User: The target is a GIY-YIG nuclease family protein from Bacillaceae, or possibly one domain of it: MGNEHIVYMLICNDQSLYTGYTNDMDKRLHMHNSGKGAKYTRGRGPCRVVYQEYHETKEAALKREYAIKRMPRKKKVGLIARQLKEVTQNASSKKLPE
The starting antibody Fv is: VH: QVQLQETGGGLVQPGASMKLSCKASGFTLTNYLIYWVRQRPGQGLEWVAWIIVIINETDYNDKVKGRATITRDTSSNTAYLQMSSLTSEDTAVYYCARLVIKDSYWGQGTTVTVSS VL: DIVLTQTPLTLPVSPGQRATISCRASQSVIYGGTNLLQWYQQKPGQPPKLLVYWATNLASGVPARFSGSGSGTDFTLTIHPVEPEDFATYFCQQGKHPSVTFGGGTKLEIK

Predicted complex (target, then binder):
Amino acid sequence: MGNEHIVYMLICNDQSLYTGYTNDMDKRLHMHNSGKGAKYTRGRGPCRVVYQEYHETKEAALKREYAIKRMPRKKKVGLIARQLKEVTQNASSKKLPE
Amino acid sequence: QVQLQETGGGLVQPGASMKLSCKASGFTLTNYLIYWVRQRPGQGLEWVAWIIVIINETDYNDKVKGRATITRDTSSNTAYLQMSSLTSEDTAVYYCARLVIKDSYWGQGTTVTVSS
Amino acid sequence: DIVLTQTPLTLPVSPGQRATISCRASQSVIYGGTNLLQWYQQKPGQPPKLLVYWATNLASGVPARFSGSGSGTDFTLTIHPVEPEDFATYFCQQGKHPSVTFGGGTKLEIK
Repeated sequence: MGNEHIVYMLICNDQSLYTGYTNDMDKRLHMHNSGKGAKYTRGRGPCRVVYQEYHETKEAALKREYAIKRMPRKKKVGLIARQLKEVTQNASSKKLPE
Repeated sequence: QVQLQETGGGLVQPGASMKLSCKASGFTLTNYLIYWVRQRPGQGLEWVAWIIVIINETDYNDKVKGRATITRDTSSNTAYLQMSSLTSEDTAVYYCARLVIKDSYWGQGTTVTVSS
Repeated sequence: DIVLTQTPLTLPVSPGQRATISCRASQSVIYGGTNLLQWYQQKPGQPPKLLVYWATNLASGVPARFSGSGSGTDFTLTIHPVEPEDFATYFCQQGKHPSVTFGGGTKLEIK
């Protein structure tokens, strides 16, 4: 089993969308909601995972993260909407700790 | 079991407003993309609006943009479609739907008739 | 918007025969290597019922006499043999964009 390389988006309490990379989504989400995450998400909690993408390599994931970060909000919302239409990705959504 | 139930249809005058309700049971709206889709008499299906419930983001068909608002109330597990400036072209059966690719669920529809 | 054009508009057939319904998209409905093209059946006074997803996959509980085929822009729904309960209207639907679109429909009628 190789490392999982995940590009994700969070919706935060102030309705902002945050894009990040991780190889452990549970740990990363916990860090965001405990105030140890990226500077952008500190003080904006609680945050919820609303999008995830799987990549075979860290390099591919980081390129994709950069591309998503540069998208206007409308395009990011389109990615989220498309993913919610797929059963398998909805089943992998995780509850956020409060 | 998953169910969607539309209410709020009826006869309305041209230029009036309407508010349709979509109550979900058997699942929590928060986790889904919810559509309003309409069907004019003898015509095909046309999406009207959708909402990503958890992030409260919406989009609208160009034919209704500016006069339609889709909202939700997560405490009652209900989505709404409000439209103003109705014309005869808005006469249709209105469905709410959860369109997950392998698993689509539609309500029974509610009929809106804009006068005559 | 992706325009879906269905042919024929009305298709008279006798029970036991083969029905073939076409859907042509104004642009490819492939996203991520998958054809995001669905088929629905609708009977009068009822909401649409999903028959086929991703162009070729039967939805749960749909009889094997239904099949979907095609890729990119050209798709076909086939019913063989046609049974009395199959007389209904059939719609294709693309899901490549969240702003989904539907074909105009094909009414399958008893001949």
Where does it sit?

Model: It covers the target's helical stretch from R73 to E86, the loop residue V87, and strand residues including I11, R48 and V50. All structures and binding effects here are computed predictions, not measurements. Numbering is sequential along each chain; antibody residues carry VH or VL, and the rest belong to the target.

User: The first candidate changes L to I at VH position 33, in CDR-H1. The leucine rests against K85. What happens?

Model: Predicted binding is essentially unchanged, so the starting design remains the parent. The isoleucine touches A81 as well as K85, but VH I52 loses contact with I80, perhaps an even trade.

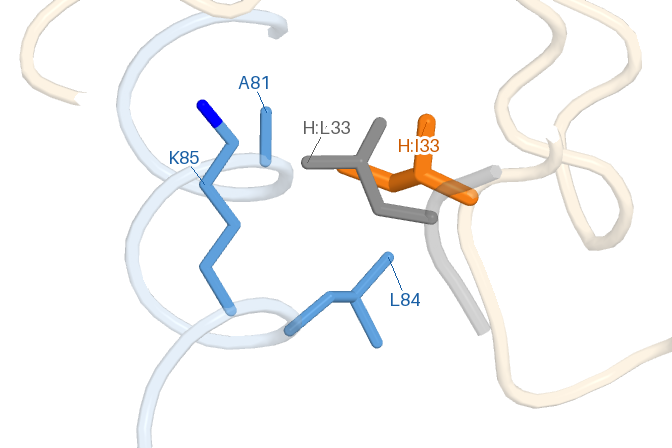
VH L33I beside A81, L84 and K85, with the old side chain gray, the new one orange and target residues blue. In every panel, a dashed line is a polar contact in that particular model; only those that persist from model to model count as bonds in the text.

User: What about I to F at VH 55 with K to R at VL 96? The isoleucine nestles among I11, V50 and I80, and the lysine makes a backbone hydrogen bond to R82.

Model: The pair is predicted to diminish binding sharply, and no reliable pose emerges. The ring may be too bulky for that hydrophobic patch, though either mutation could be responsible.

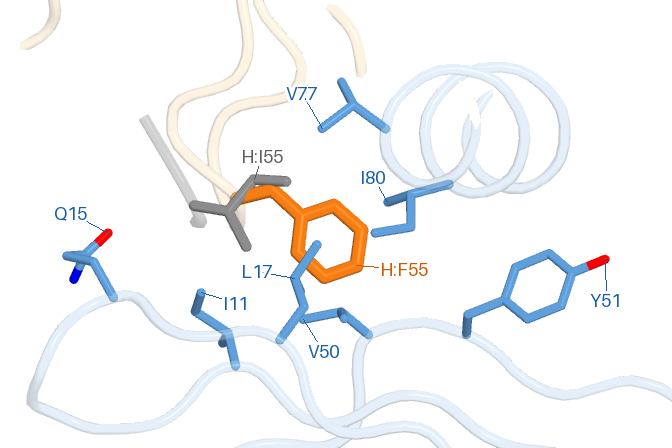
VH I55F, overlaid on the parent's pose, among I11, V50, V77 and I80.

User: VH E57, in CDR-H2, forms a salt bridge with R73 and leans on V77. Suppose it goes from E to D?

Model: That is expected to hurt, and the binding pose becomes uncertain. Aspartate keeps the charge but is one carbon shorter, so it may struggle to reach R73.

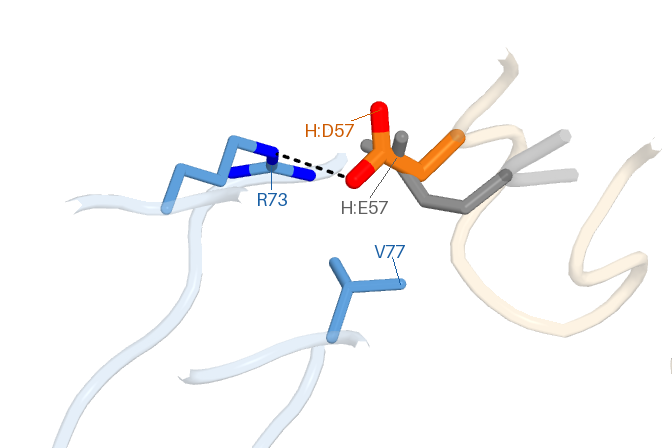
VH E57D near R73 and V77.

User: And E to Q at that same position?

Model: The modelled interface deteriorates here too, again without a dependable pose. Glutamine has the length but no charge. Taken with aspartate, this suggests R73 needs a partner with both.

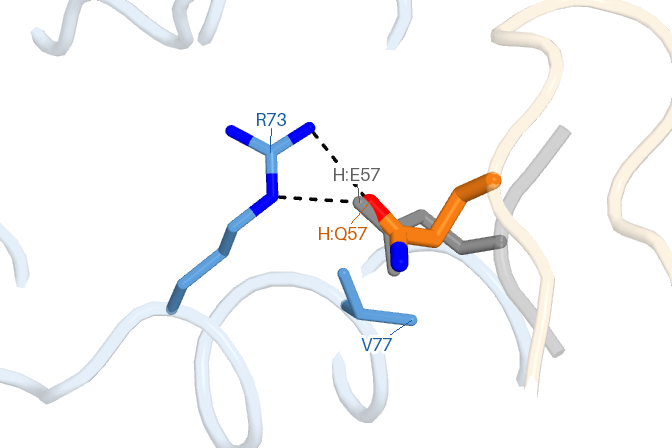
VH E57Q near R73 and V77.

User: Next is T to L at VH 30, in CDR-H1, where threonine only grazes R48.

Model: This is predicted to boost binding, and the candidate becomes the parent. Leucine still just brushes R48, so direct contact explains little. Nearby VH L33 gains contact with L84, which hints at a better seated loop.

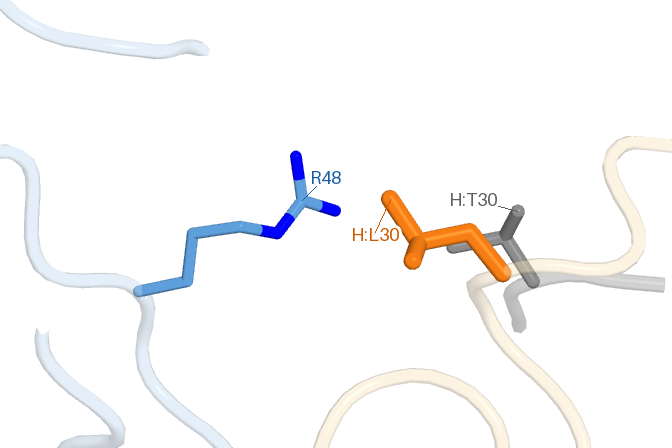
VH T30L next to R48.

User: Now take E to R at VH 57 with L to F at VH 99. The glutamate pairs with R73, while the CDR-H3 leucine hardly reaches K85.

Model: The modelled interface deteriorates badly, leaving no trustworthy pose. Arginine would put a positive charge opposite R73, a likely source of repulsion, but the phenylalanine's share cannot be separated out.

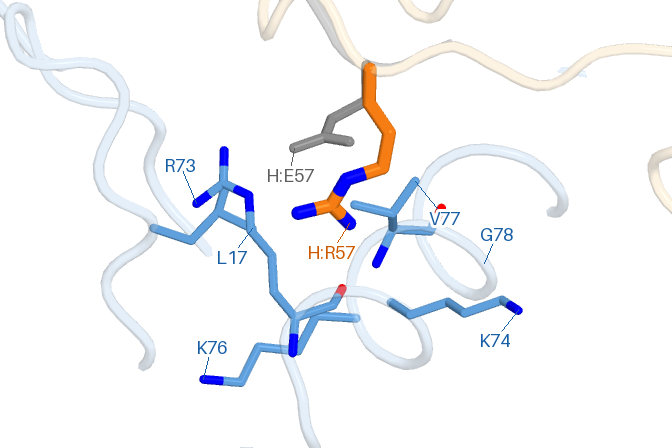
VH E57R, overlaid on the parent's pose, near R73, K74, K76 and V77.

User: In this parent, VH L33 lies against L84 and K85. How does L to S fare?

Model: It is expected to hurt a great deal, and the antibody cannot be placed with confidence. Small, polar serine probably cannot cover L84 and the hydrocarbon stem of K85.

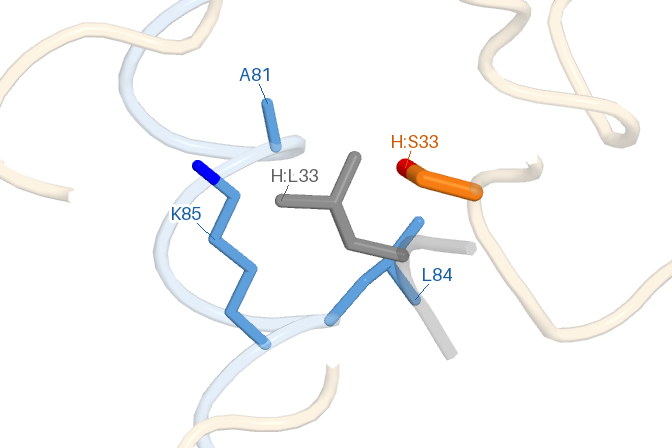
VH L33S beside A81, L84 and K85.

User: What of L to D at VL 36, in CDR-L1? The leucine has no consistent contact with the target.

Model: The modelled interface improves, and this mutation is carried forward. Aspartate forms salt bridges with both R82 and K85, and VL G95 gains backbone hydrogen bonds to the same pair, although VH I55 slips off V77. The likely benefit is one acid anchoring two positive side chains on the same helix face.

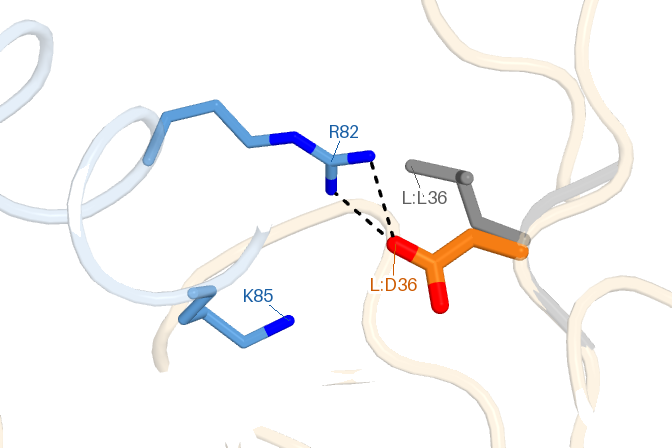
VL L36D with R82 and K85.

User: Then comes L to N at VH 33 with G to Y at VL 95. The leucine now touches A81, L84 and K85, and the glycine has those two hydrogen bonds.

Model: Together they are predicted to diminish binding. Asparagine hydrogen-bonds to the backbone of A81 and keeps L84, but loses K85. Tyrosine lies against K85 and retains that hydrogen bond, while the one to R82 disappears. VH I52 also lets go of I80 and L84. The new contacts apparently do not repay the losses, though neither mutation can be singled out.

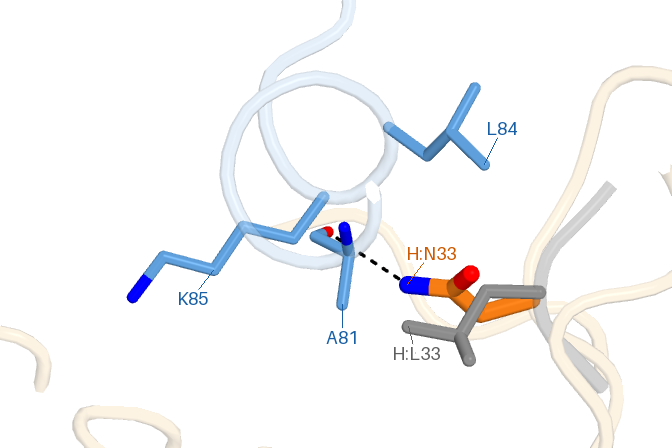
VH L33N beside A81, L84 and K85.

User: VH I101, in CDR-H3, makes a backbone-to-backbone hydrogen bond with K85 and presses on K85 and E86. What does I to F do?

Model: Predicted binding diminishes steeply. The hydrogen bond and E86 contact survive, but the packing against K85 goes. A rigid ring may fit poorly here, although the contact changes look modest for so large a drop.

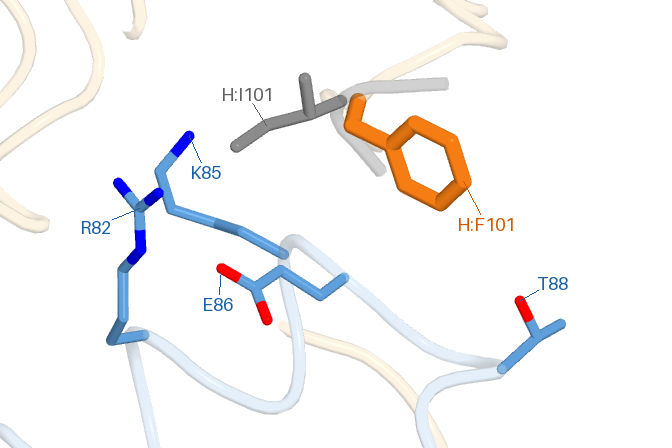
VH I101F among R82, K85, E86 and T88.

User: Its neighbor, VH V100, sits against V87. What about V to I?

Model: The modelled interface holds about level, so the parent stays. Isoleucine keeps V87 and also reaches T88, suggesting there is room for an extra carbon but little reward.

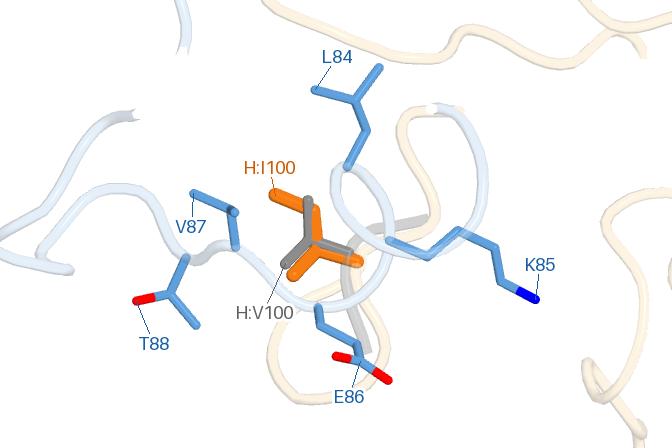
VH V100I near V87 and T88.

User: Consider I to L at VH 52, in CDR-H2, where isoleucine contacts V77, I80, A81 and L84.

Model: The swap is expected to hurt. Leucine keeps three of those partners but loses V77, and VH L33 comes away from A81 and K85. The side chains are equal in size, so the position of the branch probably matters.

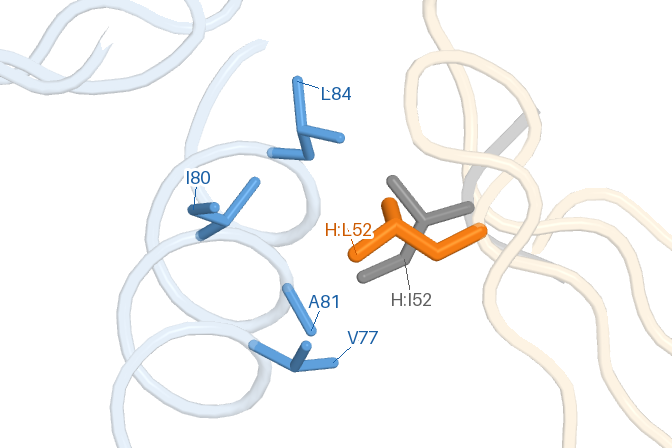
VH I52L against V77, I80, A81 and L84.

User: How about L to I at VH 33 together with P to I at VL 98? The leucine covers A81, L84 and K85, and the CDR-L3 proline touches A81.

Model: The combination is expected to help, and both mutations enter the parent. Each isoleucine keeps its predecessor's partners; VH I55 regains V77, while VH I52 loses I80 and L84. A snugger fit around A81 is plausible, but the contacts do not settle it. VH L33I alone was neutral in an earlier parent, which points toward VL I98 without isolating its effect.

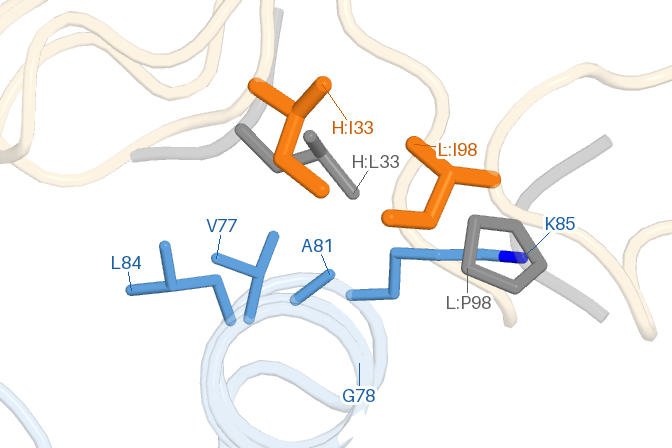
VH L33I and VL P98I around V77, G78, A81, L84 and K85.

User: And V to P at VL 100, in CDR-L3, where valine makes no lasting target contact?

Model: Predicted binding barely moves, and the parent is retained. Proline also stays clear of the target, which probably explains the tolerance, though VH I101 loses its E86 contact.

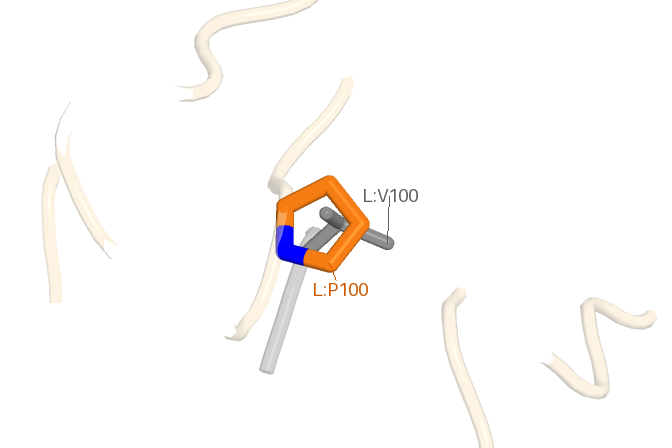
VL V100P, with no target residue close enough to be drawn.

User: What about I to V at VH 101, which in the parent hydrogen-bonds to K85 and touches both K85 and E86?

Model: It makes no real difference to the modelled interface, so isoleucine stays. Valine preserves all those contacts. Given the phenylalanine result, a compact, branched side chain seems to be enough.

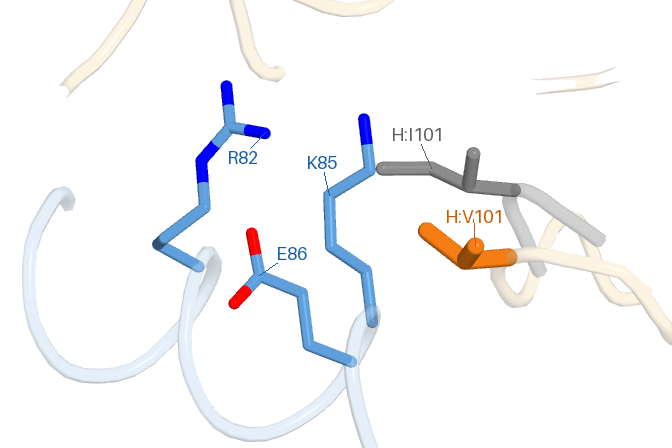
VH I101V near R82, K85 and E86.

User: Which design comes out best, and what does this target want?

Model: The best carries VH T30L, VH L33I, VL L36D and VL P98I, and is predicted to bind far better than the start, with a confidently modelled interface: VH: QVQLQETGGGLVQPGASMKLSCKASGFTLLNYIIYWVRQRPGQGLEWVAWIIVIINETDYNDKVKGRATITRDTSSNTAYLQMSSLTSEDTAVYYCARLVIKDSYWGQGTTVTVSS VL: DIVLTQTPLTLPVSPGQRATISCRASQSVIYGGTNDLQWYQQKPGQPPKLLVYWATNLASGVPARFSGSGSGTDFTLTIHPVEPEDFATYFCQQGKHISVTFGGGTKLEIK

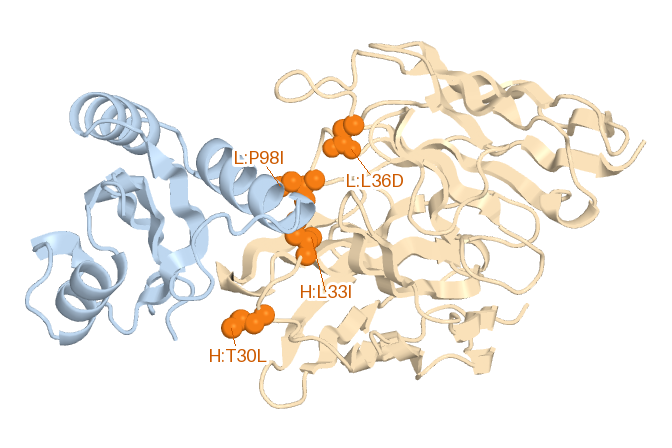
The final complex, with the target pale blue, the antibody pale orange and side chains that differ from the start as orange spheres.

The predictions favor aliphatic side chains over the target's helix and neighboring strands: leucine or isoleucine at VH 33, isoleucine at VH 52, VH 55 and VL 98, and valine or isoleucine at VH 100 and VH 101. Leucine is also preferred to threonine at VH 30, at the rim.

Around that core, they favor acids facing the target's positive charges: glutamate at VH 57 for R73, and aspartate at VL 36 for R82 and K85, supported by backbone hydrogen bonds from VL G95.

They argue against shortening or neutralizing VH E57, and against serine at VH 33, leucine at VH 52 and phenylalanine at VH 101. Aromatics at VH 55, VH 99 and VL 95, arginine at VH 57 or VL 96, and asparagine at VH 33 also call for caution, though each appears only in a paired mutation.